Designing a minibinder against acyl-coenzyme A thioesterase THEM4

How can a helical protein hold a surface where oily side chains lie among charges and exposed backbone? It must cover the greasy parts without leaving polar groups buried and unpaired. That is the problem at this site on THEM4, an acyl-coenzyme A thioesterase from Actinomycetota.

The target sequence: MDLFRDSIVSGRTNPMGIGLEVRRVGDTAVATTTLGPAFEGAPGRSHGGIVASILDETMGFVLPLIGELAYTANLNIDYVGPAPLHRELRFTARLRDRAGRKLWIEAHGESDEGVFVRAEALFLAVELTHFANHDNAAN

The starting 92-residue minibinder: DDNALFDIMMPLLMMGYRLLKYRSFLIENPDPDLSKILKKLLKKAKKLIKKVKKEFKKNKGGDIDDDEVDKIKKEYDEFLDAFEDFERRINQ

Co-folded model of the target and the binder:
Amino acid sequence: MDLFRDSIVSGRTNPMGIGLEVRRVGDTAVATTTLGPAFEGAPGRSHGGIVASILDETMGFVLPLIGELAYTANLNIDYVGPAPLHRELRFTARLRDRAGRKLWIEAHGESDEGVFVRAEALFLAVELTHFANHDNAAN
Amino acid sequence: DDNALFDIMMPLLMMGYRLLKYRSFLIENPDPDLSKILKKLLKKAKKLIKKVKKEFKKNKGGDIDDDEVDKIKKEYDEFLDAFEDFERRINQ
């Protein structure tokens, strides 16, 4: 049992059946998948909840790019077009801004037919950057 | 390549977090030998995280230094072995 999931990745989705492939491209996390009929929502379209789960997971992969762990505090999604079944969907996420523990992450999803979803989120960083005692309080 | 470092960064961050939780446990269940080992592991985790972040900055859009990636991965594997041994000992 991996105990890290309970504390570190709260609010993250792990879609075992989705087959999401995530990689780093510069300062972005890029995730790709092709969704079959099991993930159909409206006829011919991927379920909006599944799209939301992929977005949250993709945005979470920005965290290793910046060496942070964080919890999703807010997720805002604009569904602006159809997410087709049986076609490659590409999701791109990046850090937009940060202020202290607040991490503002943005993402979008696209197919060969164009952008179908945009998202922005607030993540709250866990204080891992204090592993070694900067302030030398008690160690 | 930079995806090799990307792949180890989340586990590395998670192990760092777990070491902080074990530190809290050792406050309530003192063990000086394990506390010393934990301190060294925390310092190593922070050092590795800094090295990976530095590589991400250097290779943001350019070529990856494969020799540095191999060196970091070797250090990560050594850290992972030590972490797993520590985890076995503290959970007995």
């Amino acid at each position: 049992m991996d105990l890290f999931r309970d504390s570190i990745v709260s609010g993250r989705t792990n879609p075992m059946g989705i087959g999401l492939e995530v990689r780093r491209v510069g300062d972005t996390a890029v995730a790709t998948t092709t969704l079959g009929p099991a993930f159909e929502g409206a006829p011919g379209r991927s379920h909006g909840g599944i799209v939301a789960s992929i977005l949250d997971e993709t945005m979470g992969f920005v965290l290793p790019l910046i060496g942070e762990l964080a919890y999703t505090a807010n997720l805002n999604i604009d569904y602006v077009g159809p997410a087709p079944l049986h076609r490659e969907l590409r999701f791109t996420a990046r850090l937009r801004d940060r202020a202290g523990r607040k991490l503002w992450i943005e993402a979008h999803g696209e197919s060969d037919e164009g952008v179908f979803v945009r998202a922005e989120a607030l993540f709250l960083a866990v204080e891992l950057t204090h592993f070694a005692n900067h302030d030398n309080a008690a160690n | 390549d930079d995806n090799a470092l990307f792949d180890i960064m989340m586990p590395l961050l998670m192990m760092g977090y777990r070491l902080l939780k074990y530190r809290s446990f050792l406050i309530e269940n003192p063990d000086p030998d394990l506390s010393k080992i934990l301190k060294k592991l925390l310092k190593k985790a922070k050092k590795l995280i800094k090295k990976v972040k530095k590589e991400f900055k250097k290779n943001k859009g350019g070529d990856i230094d494969d020799d540095e990636v191999d060196k970091i991965k070797k250090e990560y594997d050594e850290f992972l072995d030590a972490f797993e041994d520590f985890e076995r000992r503290i959970n007995q």

Every structure here, and every verdict on whether binding rises, falls or holds, comes from computation rather than measurement. Each design is made from the incumbent, the best so far, and compared with it. Swaps are always in the binder, and residues belong to the binder unless marked as the target's.

Q: What do Y17Q and R23S do in helix 1?

A: They are expected to reduce affinity sharply. Y17 lies against target L69, V126 and L128, and R23 grazes target F131; afterwards the binder cannot be placed reliably. Losing an aromatic ring from a greasy patch plausibly hurts, but either swap could be responsible.

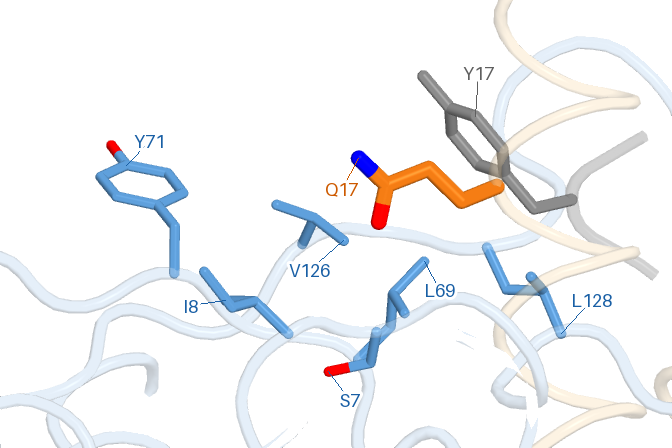
Y17Q near target L69, V126 and L128, with the old side chain gray, the new one orange and target residues blue. These views use one predicted model apiece and draw its polar contacts as dashes; the text counts only contacts that most of the models share.

Q: What about F6M in helix 1 with K39M in helix 2?

A: The pair is predicted to be neutral, so the starting design stays. Methionine at 6 keeps target R24, P64 and L65 but gives up target V22, R23 and F61. Position 39 moves from target N139 to F131. The binder shifts, and new contacts elsewhere may offset the losses.

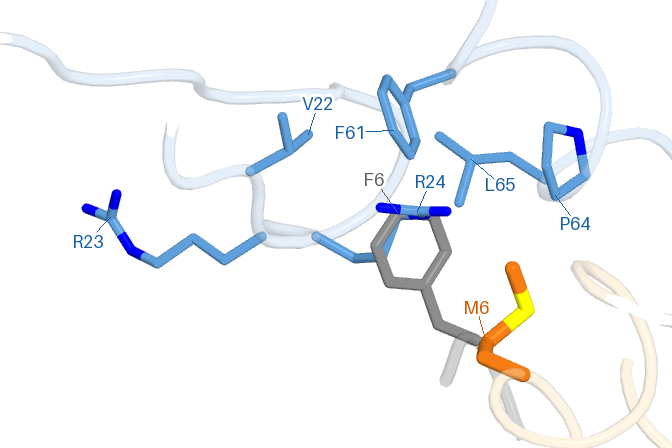
F6M beside target V22, R23, R24, F61, P64 and L65.

Q: How do M10V in helix 1 and F56M in helix 2 fare?

A: The modelled interface improves, making this the incumbent. Where M10 touches only target P64, valine also meets target F4 and F61. M56 keeps target L65 but loses target R24. The binder settles differently, with Y17 and R23 hydrogen bonding to the backbone of target A70 and L128, respectively. Compact valine may permit a closer fit, though neither swap is tested alone.

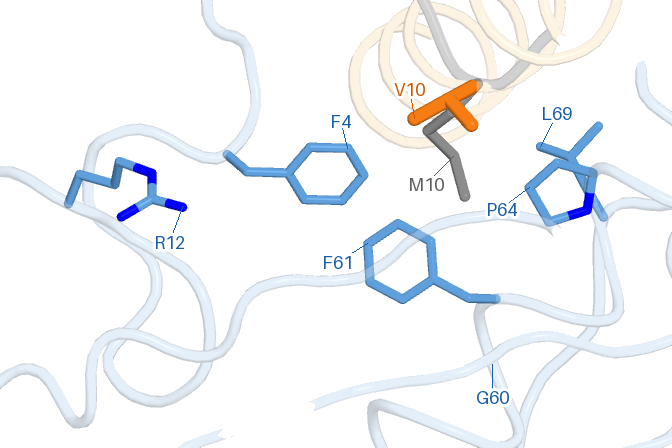
M10V beside target F4, F61 and P64.

Q: What follows from K21R in helix 1, with L42A and K53A in helix 2?

A: The design is predicted to bind better, and all three swaps carry forward. Position 21 has no lasting contact either way, and A42 still touches target L128. K53 pairs with target E68 but sits near the positive target R98; alanine drops both interactions and only brushes target I66 and G67. Relief of repulsion may contribute, as may N3 regaining its hydrogen bond to the target R24 backbone.

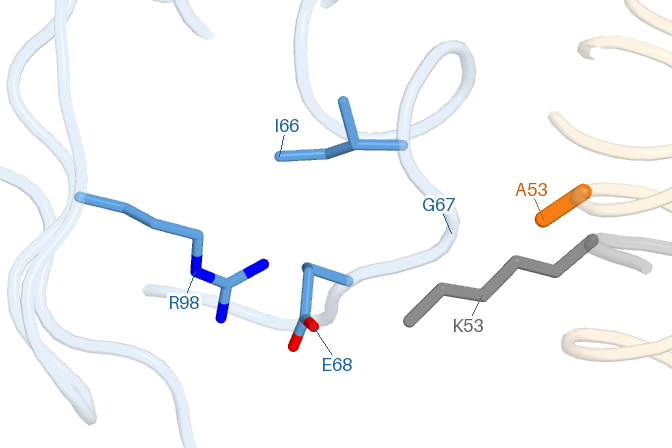
K53A near target I66, G67, E68 and R98.

Q: How does I27F in helix 1 combine with A42H?

A: The combination scores below the incumbent. Position 27 stays clear of the target, and histidine touches target L128 as alanine does. However, R23 loses its hydrogen bonds to the backbone of target E127 and H130. A bulkier residue at 42 may disturb that loop.

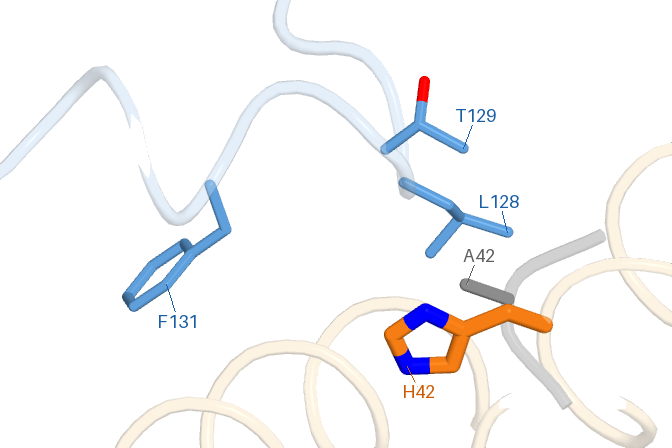
A42H near target L128, T129 and F131.

Q: What happens with A45W and I49L in helix 2?

A: They are predicted to be deleterious. Tryptophan rests on target L69 and L128, where alanine hardly reaches, and position 49 stays on target G67. M9 loses target G67, but contacts form elsewhere, so the contacts do not readily explain the decline.

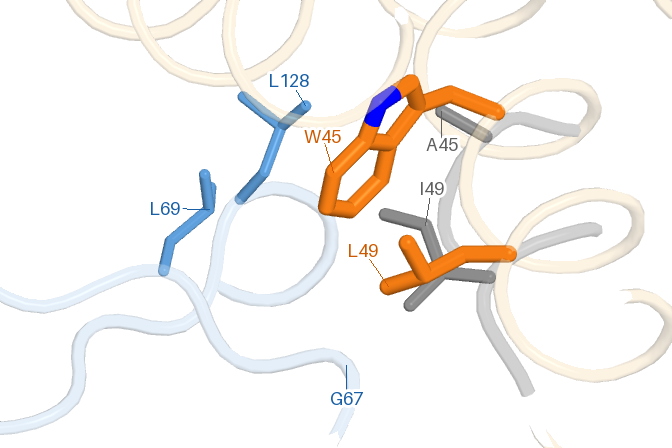
A45W and I49L near target G67, L69 and L128.

Q: What comes of N3D, V10M and Y17V, all in helix 1?

A: The modelled interface deteriorates greatly. Aspartate loses N3's contacts with target R23 and R24, including the backbone hydrogen bond. Methionine keeps V10's partners and adds target L3. Valine at 17 scarcely reaches target L69, abandoning target Y71 and the hydrogen bond to target A70. The losses at 3 and 17 look the likelier causes.

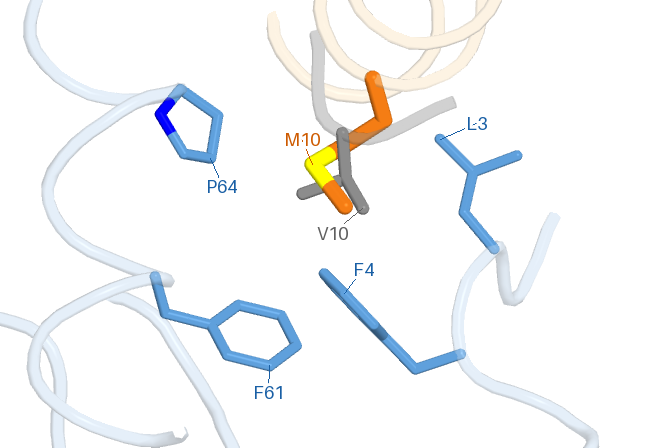
V10M beside target L3, F4, F61 and P64.

Q: Does M9I in helix 1, with K43R in helix 2, change the prediction?

A: The design scores level with the incumbent, which stays. Isoleucine keeps target P64 but lets go of target G67, while arginine leans more fully on target T129. These small changes may cancel.

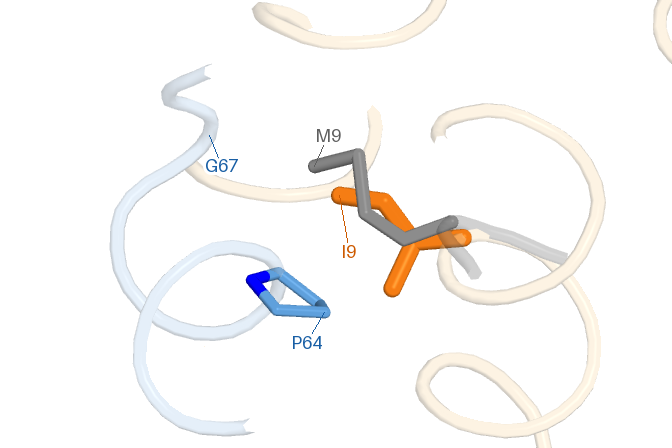
M9I beside target P64 and G67.

Q: What about L38W and M56L in helix 2?

A: Predicted affinity is essentially unchanged, and neither is kept. Position 38 trades contact with target F131 for a glancing one with target L128. Leucine at 56 covers target R24 and L65 as methionine now does, though without the backbone hydrogen bond. Several hydrophobic side chains seem to suit this spot.

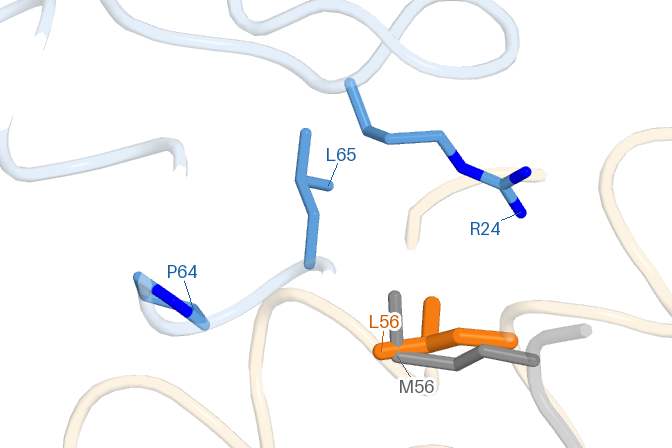
M56L beside target R24, P64 and L65.

Q: How does helix 1 take M14F and L20P?

A: The design is predicted to bind far worse. Phenylalanine keeps target F4 but loses target L3, and proline surrenders L20's hold on target V126 and L128. The binder shifts, and R23's hydrogen bonds to the target backbone disappear. Proline lacks the amide hydrogen a helix needs, making it the likelier culprit.

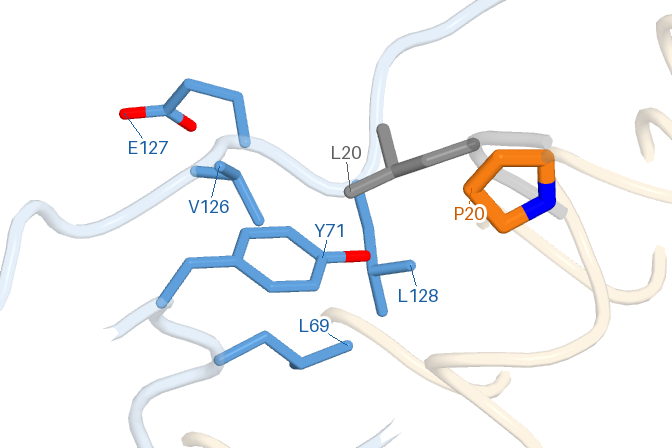
L20P near target V126, E127 and L128.

Q: What do D1E at the N-terminus, I27E in helix 1 and P32F in helix 2 do?

A: They are predicted to be neutral and are set aside. Position 1 goes from skimming target R23 to skimming target R24, V25 and G26. E27 just reaches target A132, and position 32 stays out of contact. Such peripheral positions probably matter little.

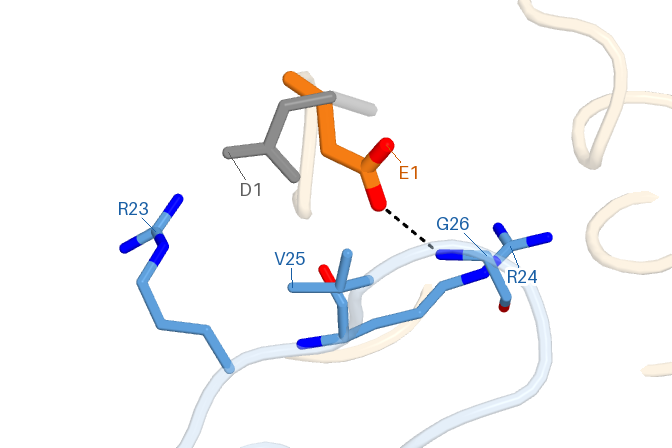
D1E near target R23, R24, V25 and G26.

Q: What is the effect of M9Y with R23K?

A: A steep fall in affinity is predicted. M9 lies on target P64 and G67, while R23 touches target F131 and hydrogen bonds to the backbone of target E127 and H130. After the swaps, no dependable binding arrangement emerges. Tyrosine may crowd its site, or lysine may lack arginine's ability to bridge backbone groups.

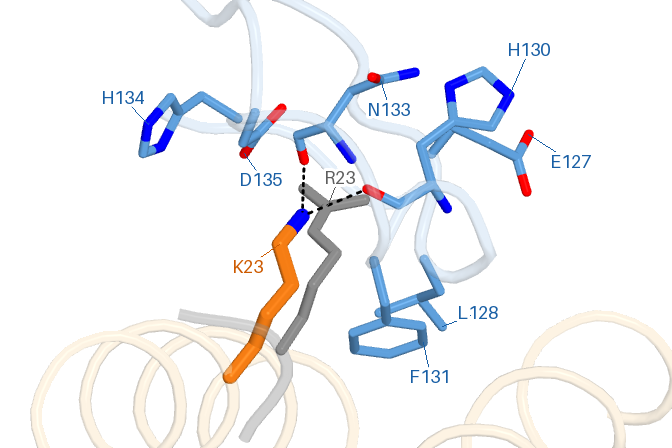
R23K near target E127, H130 and F131.

Q: And P32Q with K43A in helix 2?

A: The modelled interface neither improves nor deteriorates, so the incumbent remains. Position 32 is still away from the target, and alanine, like lysine, only grazes target T129. The charge at 43 appears dispensable.

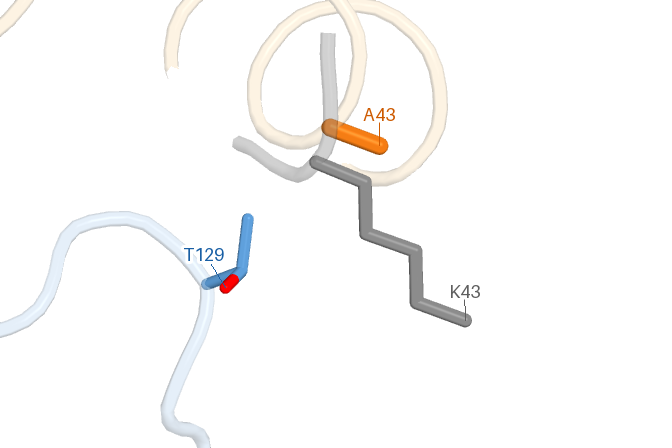
K43A beside target T129.

Q: Where does L20S lead, paired with N59L in the loop after helix 2?

A: It scores far below the incumbent. Serine touches target F131 instead of V126 and L128, and Y17 loses its hold on target A70 and Y71. Position 59 hardly meets target R24 either way. Together with the proline result, this suggests that position 20 needs leucine's hydrophobic bulk.

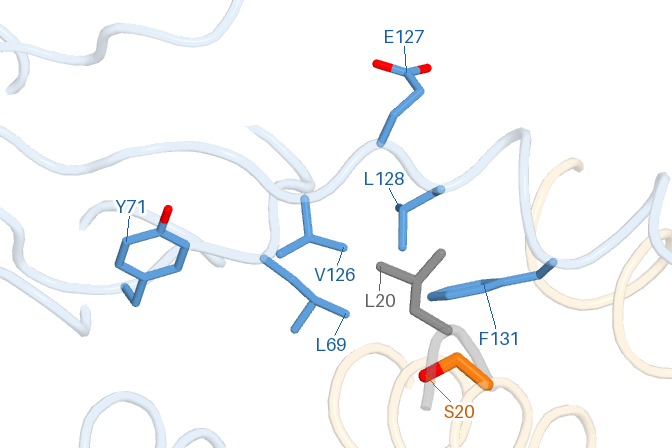
L20S near target V126, L128 and F131.

Q: What about N3W and Y17I?

A: These are expected to reduce affinity greatly. Tryptophan only skims target R23 and R24, without N3's hydrogen bond. Isoleucine keeps target L69 but loses target Y71 and the bond to target A70. Greasiness alone seems no substitute for tyrosine's ring and hydroxyl, although every replacement of Y17 comes with other swaps.

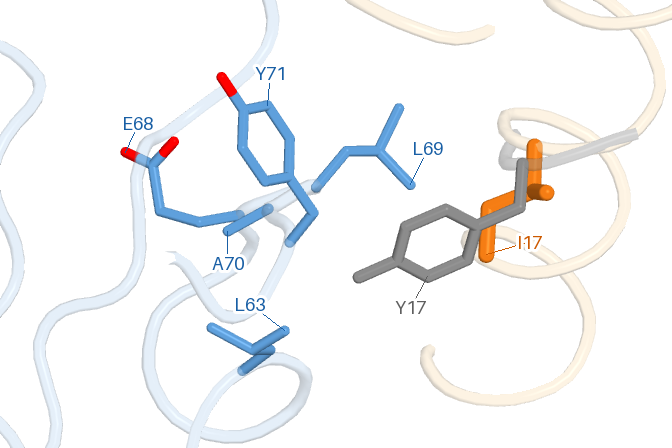
Y17I near target L69, A70 and Y71.

Q: How do D1S and M9N fare?

A: They are predicted to be beneficial and give a new incumbent. Position 1 loses its faint touch on target R23. Asparagine leaves target G67 but stays on target P64 and hydrogen bonds to its backbone. The binder shifts, and K50 gains a hydrogen bond to the target G67 backbone and a salt bridge with target E68. These polar pairings may explain the gain, though the two swaps are not separated.

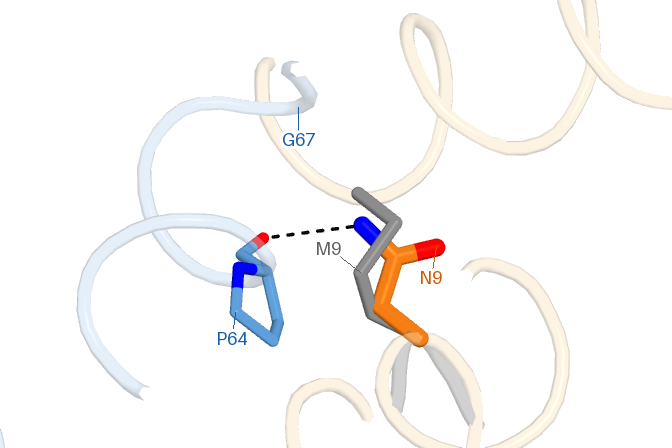
M9N beside target P64 and G67.

Q: What follows from M14Q and N59E, with L80W in helix 3?

A: The design scores about the same and is not adopted. M14 now has no lasting contact, whereas glutamine reaches target L3 and F4. E59 exchanges a backbone hydrogen bond with target R24 for a salt bridge, and W80 newly touches target M1. Extra contacts need not raise predicted affinity.

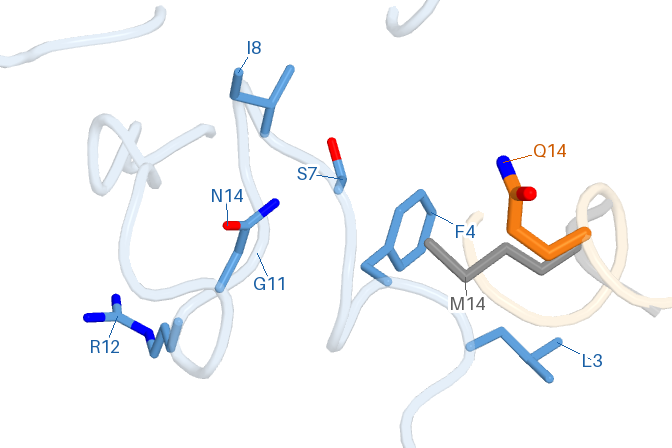
M14Q near target L3 and F4.

Q: What do A42K and K50P do in helix 2?

A: The design is predicted to bind worse. A42 nestles against target L128 and F131, which lysine only brushes. Proline forfeits K50's hydrogen bond and salt bridge and may bend the helix. The binder shifts, and K46 loses its salt bridge with target E127. Either swap could account for the decline.

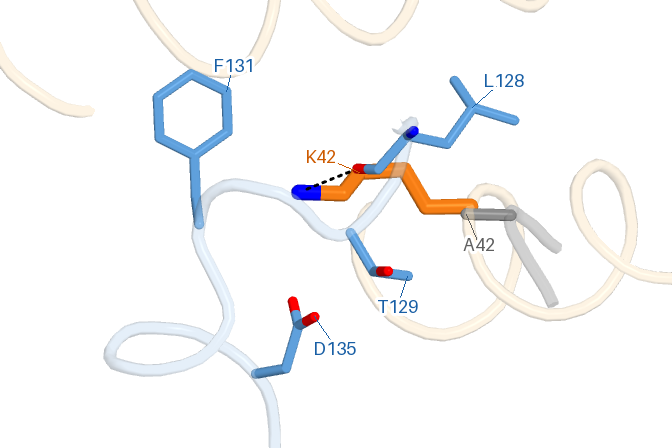
A42K near target L128, T129 and F131.

Q: What about A42V, with G61A in the loop after helix 2?

A: The modelled interface deteriorates severely. Valine keeps target L128 but exchanges target F131 for T129, and position 61 loses its slight contact with target R24. Such modest changes do not explain so large a drop. Branched valine may suit the helix poorly, or the loop may need glycine's flexibility.

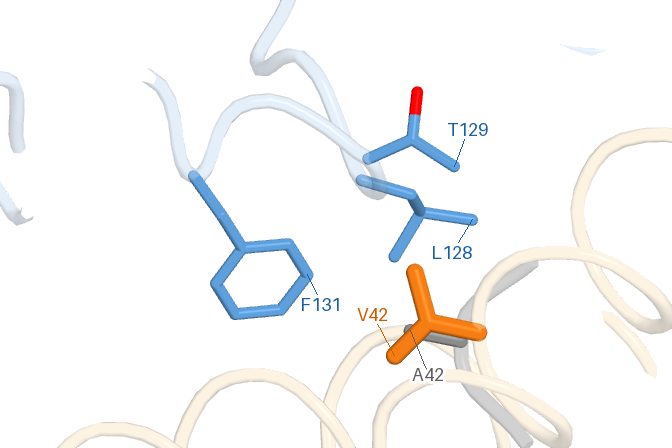
A42V near target L128, T129 and F131.

The best design overall carries D1S, M9N, M10V, K21R, L42A, K53A and F56M. It is predicted to bind far better than the start, with a confidently modelled interface.

Its sequence: SDNALFDINVPLLMMGYRLLRYRSFLIENPDPDLSKILKKLAKKAKKLIKKVAKEMKKNKGGDIDDDEVDKIKKEYDEFLDAFEDFERRINQ

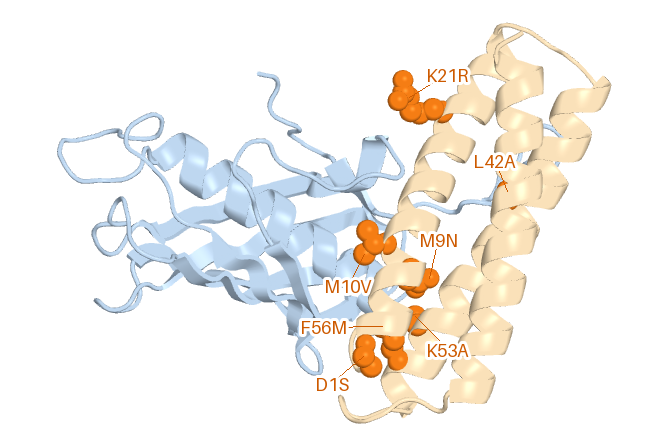
The final complex, with the target pale blue, the binder pale orange and side chains that differ from the start as orange spheres.

What does this target want? The predictions favor a hydrophobic stripe along helix 1: F6, V10 and L13 around target F61, L63 and P64, tyrosine at 17 on target L69 and Y71, and leucine at 20 on target L128. They favor polar partners for exposed target backbone: N3 for target R24, N9 for target P64, Y17 for target A70 and R23 for target H130. On helix 2, they favor alanine at 42 and 53, a hydrophobic residue at 56 over target L65, and lysines at 46 and 50 facing target E127 and E68.

Since swaps come in groups, individual preferences remain inferences. The predictions argue against replacing N3, Y17, L20 or R23, enlarging A42 again, putting tyrosine at 9, or placing proline within the contacting stretches of either helix.